Engineer: The target is a DUF3223 domain-containing protein from Pseudomonadota: MAKKVTVKSGTVYTTLGAAQAYFDALREGTAIEGKLSDPDRSDVLDIYHRYCQLDSWAGEVKDTVDVVAVWDNRQRGRGQYAQTKTFAVVSESGERSIFSIGKALAKIAV

The starting antibody Fv, numbered sequentially along its heavy (HC) and light (LC) chains, is: VH: DVQLKQSGSSLVQPSQSLSVTCTVSGFSLSSSSVHWVRQSPGKGLEWLGVIYSRGETEYNAAFISRLSITKDNSKSQVFFKMNSLQARDTAIYYCAREVPRSFGDSEIVYWGQGTSVTVSS VL: DIQVTQTPSSLSASLGGKVTITCKTSQDIDFTLAWYQHKPGKGPRLLIHYASNLEPGIPSRFSGSGSGRDYSFSISNLEPEDIATYYCLQDFAGYTFGGGTKLEIK

Analyst: All structures and outcomes here are computed predictions, judged at the interface, rather than measurements.

Engineer: Suppose we mutate LC threonine 32 to serine. Would this make a poorer binder?

Analyst: No, a better one is predicted, and it becomes the baseline. Threonine rests against target Lys103, which serine only grazes, and HC Ser106 leaves target Trp57. These contacts don't explain the gain.

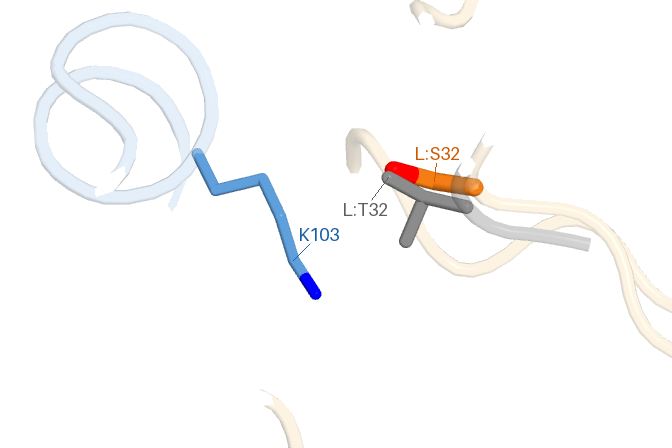
LC threonine 32 to serine beside target Lys103, with the old side chain gray, the new one orange and target residues blue. These views use one predicted model apiece and draw its polar contacts as dashes; the text follows the consensus of the predictions, so the two can differ.

Engineer: How does a mutant with HC tyrosine 52 to phenylalanine, LC aspartate 91 to tyrosine and LC phenylalanine 92 to glutamine stack up?

Analyst: Far behind the baseline in predicted binding. HC Tyr52 hydrogen-bonds to target Lys107, and LC Phe92 lies against target Gln20, Gly102 and Lys103. The mutant cannot be placed reliably, so its contacts are unknown.

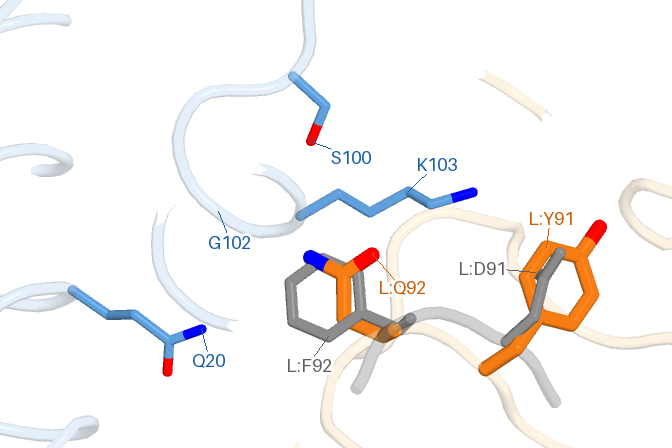
LC phenylalanine 92 to glutamine and aspartate 91 to tyrosine, near target Gln20, Gly102 and Lys103.

Engineer: Is binding gained or reduced with HC serine 53 to glycine, HC glutamate 56 to serine and LC phenylalanine 92 to leucine?

Analyst: Reduced, in the prediction. Glycine lacks the hydroxyl that bonds to target Asp55 and Ser56, leucine misses target Gln20, and HC Glu58 loses its salt bridge to target Lys107. Any of these could contribute.

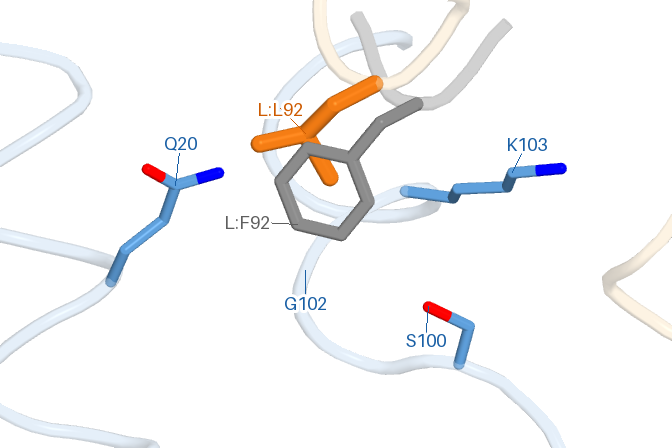
LC phenylalanine 92 to leucine, near target Gln20, Gly102 and Lys103.

Engineer: Which way does binding move with HC serine 33 to arginine, HC phenylalanine 103 to serine and LC tyrosine 50 to methionine?

Analyst: Little change is predicted, so the baseline stays. The antibody shifts, and arginine pairs with target Asp55 but nears the positive Lys107. Methionine loses tyrosine's hydrogen bond to target Arg74. Gains and losses may cancel.

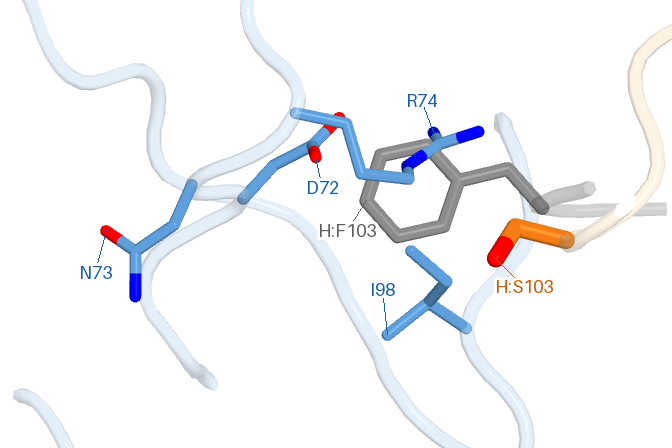
HC phenylalanine 103 to serine, near target Arg74 and Ile98.

Engineer: Suppose HC tyrosine 52 to phenylalanine comes alone. Would binding be poorer?

Analyst: Yes, it is predicted to be. The ring still meets target Leu54, but without the hydroxyl it cannot hydrogen-bond to Lys107. HC Glu58's salt bridge to that lysine and a bond from HC Ser53 to target Asp55 also vanish, suggesting the hydroxyl supports a wider polar network.

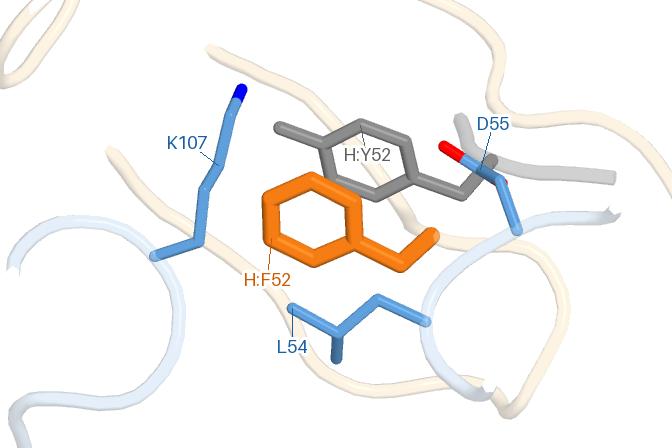
HC tyrosine 52 to phenylalanine, near target Leu54, Asp55 and Lys107.

Engineer: How do HC serine 33 to histidine, HC tyrosine 52 to valine and LC phenylalanine 31 to leucine together compare with the baseline?

Analyst: Far behind it, as modelled. Valine keeps none of tyrosine's contacts, and leucine loses target Thr84. Histidine bonds to the backbone of target Asp55, but HC Ser53 lets go of that residue.

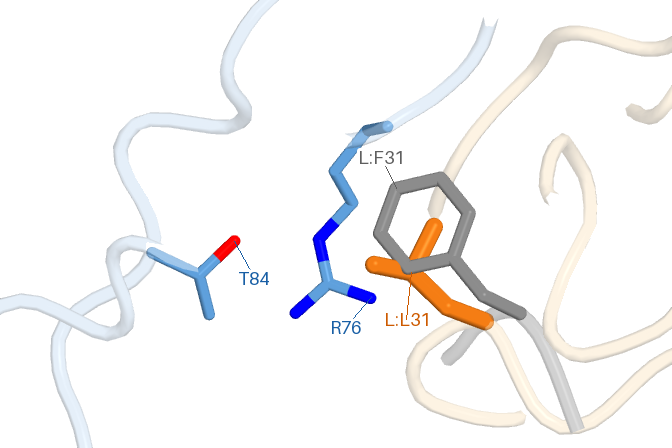
LC phenylalanine 31 to leucine, near target Arg76 and Thr84.

Engineer: Do HC serine 30 to asparagine and HC serine 33 to histidine raise or reduce binding?

Analyst: They reduce predicted binding. Asparagine finds no lasting contact, while histidine leans on target Trp57. HC Ser53 again gives up target Asp55 for a bond to Ser56. Both histidine mutants show this, so that ring may disturb the neighbouring loop.

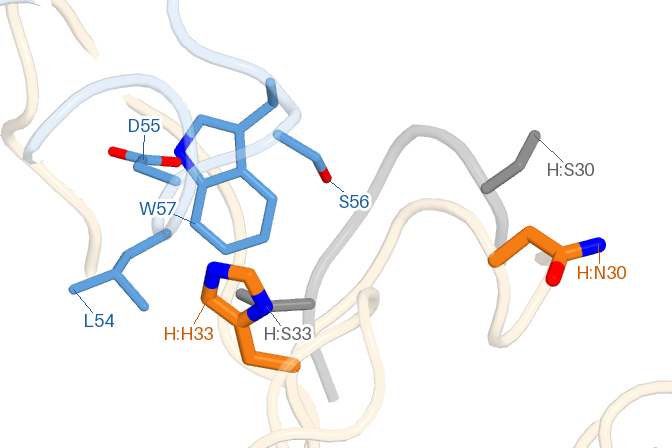
HC serine 33 to histidine and serine 30 to asparagine, near target Asp55, Ser56 and Trp57.

Engineer: What direction does binding take with LC asparagine 53 to histidine, LC aspartate 91 to histidine and LC phenylalanine 92 to isoleucine?

Analyst: Steeply downward, in the prediction, with no trustworthy placement to show new contacts. The earlier mutant changing both LC Asp91 and Phe92 behaves likewise, so this pair beside target Lys103 may help seat the antibody.

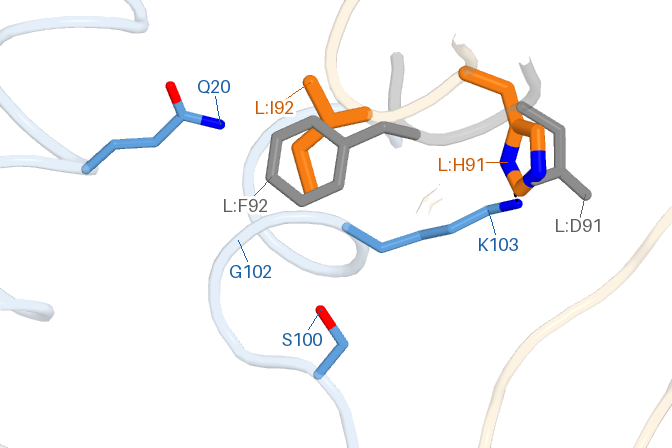
LC phenylalanine 92 to isoleucine and aspartate 91 to histidine, near target Gln20, Gly102 and Lys103.

Engineer: Suppose we combine HC glutamate 56 to glutamine, HC arginine 101 to tyrosine and LC tyrosine 50 to phenylalanine. Is that a poorer binder?

Analyst: No, a better one is expected, and all three enter the baseline. Glutamine settles against target Leu54, perhaps because a neutral side chain suits that hydrophobic neighbour. Phenylalanine keeps target Arg76 but loses the hydrogen bond to Arg74. Neither residue at HC 101 makes steady contact, and the credit cannot be assigned.

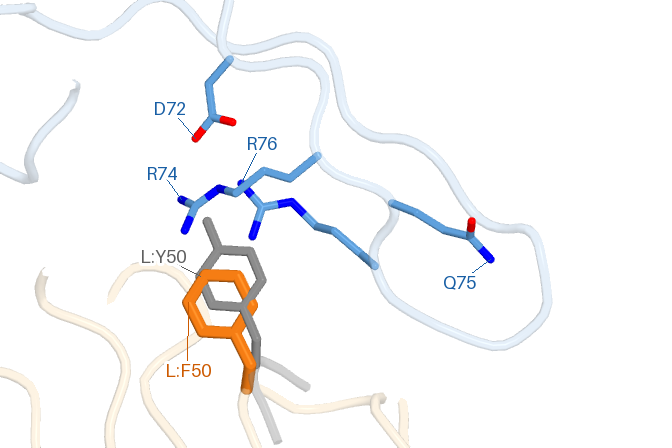
LC tyrosine 50 to phenylalanine, near target Arg74 and Arg76.

Engineer: Where does a mutant with HC arginine 54 to lysine, HC glycine 104 to lysine and LC aspartate 91 to tyrosine stand?

Analyst: Far behind the baseline, by prediction. HC Lys54 trades arginine's hold on target Asp55 for a bond to Cys52, and tyrosine only brushes target Lys103. HC Lys104 gains a salt bridge to target Asp72, but HC Phe103 leaves target Tyr48, Cys52 and Glu60. That displacement may outweigh the new bonds.

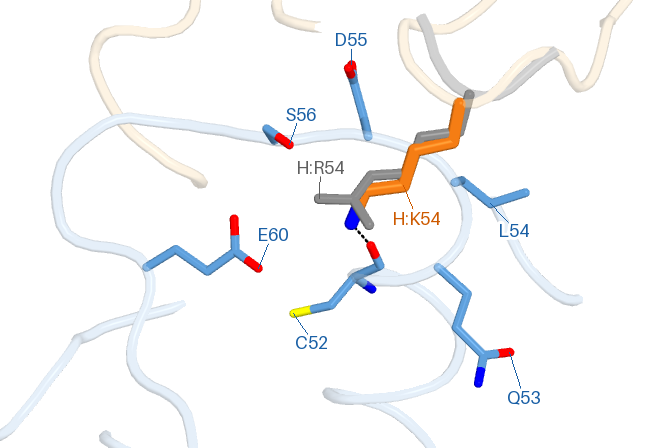
HC arginine 54 to lysine, near target Cys52, Gln53, Leu54 and Asp55.

Engineer: Is binding gained or reduced with HC proline 100 to lysine and LC serine 52 to alanine?

Analyst: Gained, as computed, and both carry forward. Where proline has no stable contact, lysine forms a salt bridge with target Asp55, bonds to Ser56's backbone and lies along Trp57. Its charge may also ease repulsion between HC Glu98 and that aspartate. Alanine swaps a hydrogen bond to target Arg76's backbone for packing against Gly77, and may contribute too.

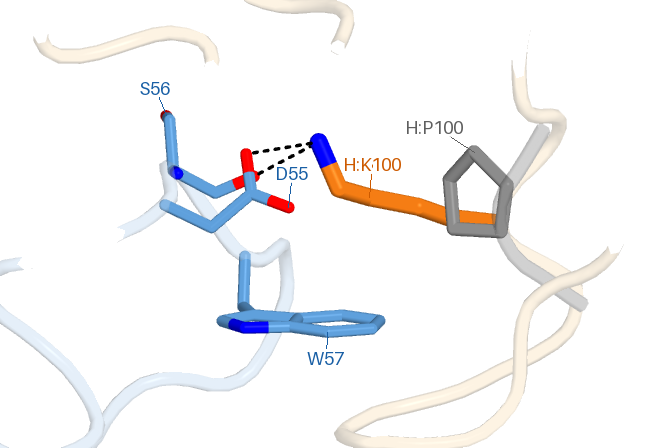
HC proline 100 to lysine, near target Asp55, Ser56 and Trp57.

Engineer: For HC phenylalanine 103 to glutamine, what is the direction of any change?

Analyst: Downward: predicted binding deteriorates. The ring nestles among target Tyr48, Tyr51, Cys52, Trp57, Glu60 and Phe99, whereas glutamine meets only Ile98. A polar amide seems a poor substitute in this largely aromatic pocket.

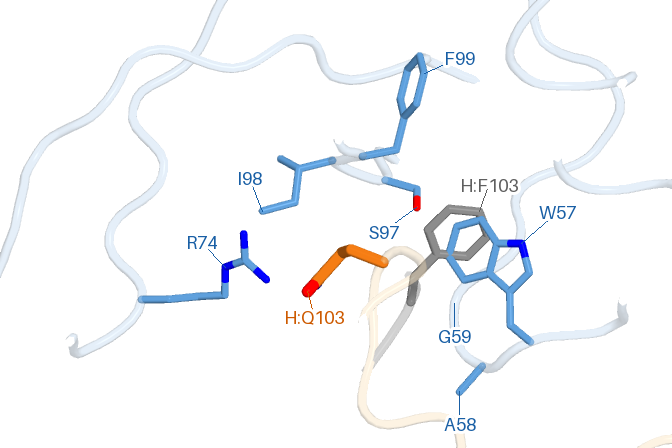
HC phenylalanine 103 to glutamine, near target Trp57, Ile98 and Phe99.

Engineer: Suppose HC glutamine 56 to serine and LC phenylalanine 31 to tyrosine are present. Would binding suffer?

Analyst: No, it is modelled as about equal, and the baseline stands. Serine and HC Tyr52 loosen from target Leu54, and the new tyrosine keeps target Arg76 but loses Ala82. A hydrogen bond from LC Gln27 to target Gln20 may compensate.

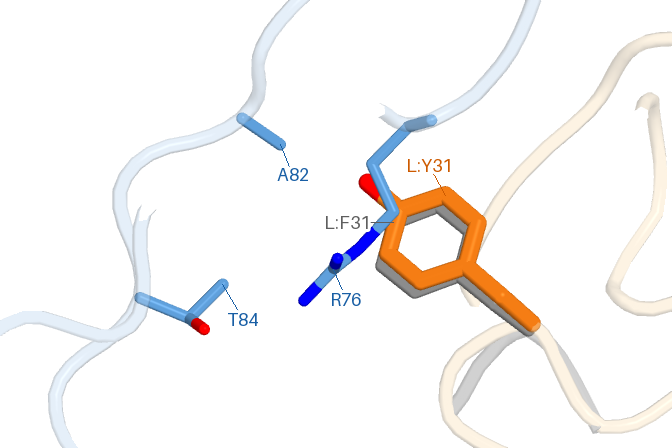
LC phenylalanine 31 to tyrosine, near target Arg76 and Ala82.

Engineer: How do HC arginine 54 to tryptophan, LC serine 32 to tryptophan and LC alanine 52 to aspartate stack up together?

Analyst: Far behind the baseline in computed binding. HC Trp54 loses arginine's bond to the backbone of target Asp55, and neighbouring HC Tyr52 and Ser53 shed contacts too. LC Trp32 presses against target Lys103, while aspartate only skims Arg76 and Gly77. The disturbed HC loop is a plausible cause.

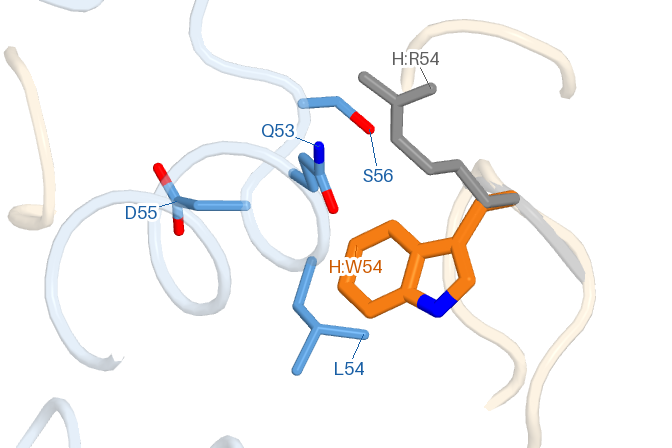
HC arginine 54 to tryptophan near target Leu54 and Asp55, with the old binder overlaid on the new pose.

Engineer: Is binding gained or reduced with HC glycine 104 to isoleucine, LC phenylalanine 31 to tyrosine and LC alanine 51 to threonine?

Analyst: A gain is predicted, and all three are kept. Isoleucine retains glycine's backbone bond to target Lys103 and adds packing against Ile98, Phe99 and Ser100, plausibly burying hydrophobic surface. Tyrosine lies against target Arg74 and Arg76, threonine reaches Arg76, and LC Asp30 gains a salt bridge to target Arg74. No mutation earns the credit alone.

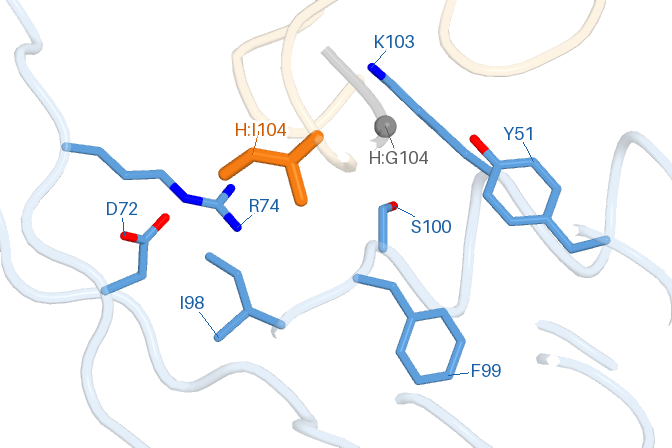
HC glycine 104 to isoleucine, near target Ile98, Phe99, Ser100 and Lys103.

Engineer: Which design is best overall?

Analyst: The one carrying HC Gln56, Lys100, Tyr101 and Ile104 with LC Tyr31, Ser32, Phe50, Thr51 and Ala52. Its modelled interface is confident, and its predicted binding far exceeds the starting design's: VH: DVQLKQSGSSLVQPSQSLSVTCTVSGFSLSSSSVHWVRQSPGKGLEWLGVIYSRGQTEYNAAFISRLSITKDNSKSQVFFKMNSLQARDTAIYYCAREVKYSFIDSEIVYWGQGTSVTVSS VL: DIQVTQTPSSLSASLGGKVTITCKTSQDIDYSLAWYQHKPGKGPRLLIHFTANLEPGIPSRFSGSGSGRDYSFSISNLEPEDIATYYCLQDFAGYTFGGGTKLEIK

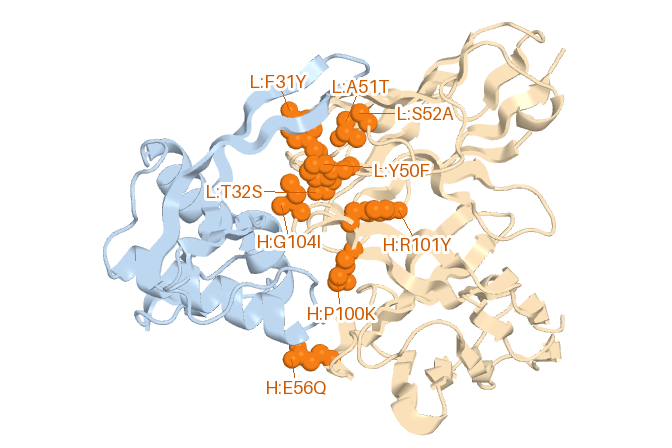
The final complex, with the target pale blue, the binder pale orange and the mutated side chains as orange spheres.

Engineer: What does this target want from a binder?

Analyst: The predictions favor a polar network around target Asp55 and Lys107: tyrosine with its hydroxyl at HC 52, serine at 53, arginine at 54, glutamate at 58 and lysine at 100. They also favor phenylalanine at HC 103 in the aromatic pocket, with hydrophobic isoleucine beside it. On the LC, Asp30 and rings at 31 and 50 meet the patch formed by target Arg74 and Arg76, while small Ser32 and aromatic Phe92 flank target Lys103.

Single mutations support the choices at HC 52, HC 103 and LC 32, although serine at HC 103 is tolerated in one combination before the ring occupies its pocket. The rest is inferred from contacts and combined mutations. On that weaker evidence, the predictions favor avoiding histidine at HC 33, lysine at HC 104, replacement of HC Arg54 or LC Phe92, and bulky rings in place of LC Asp91.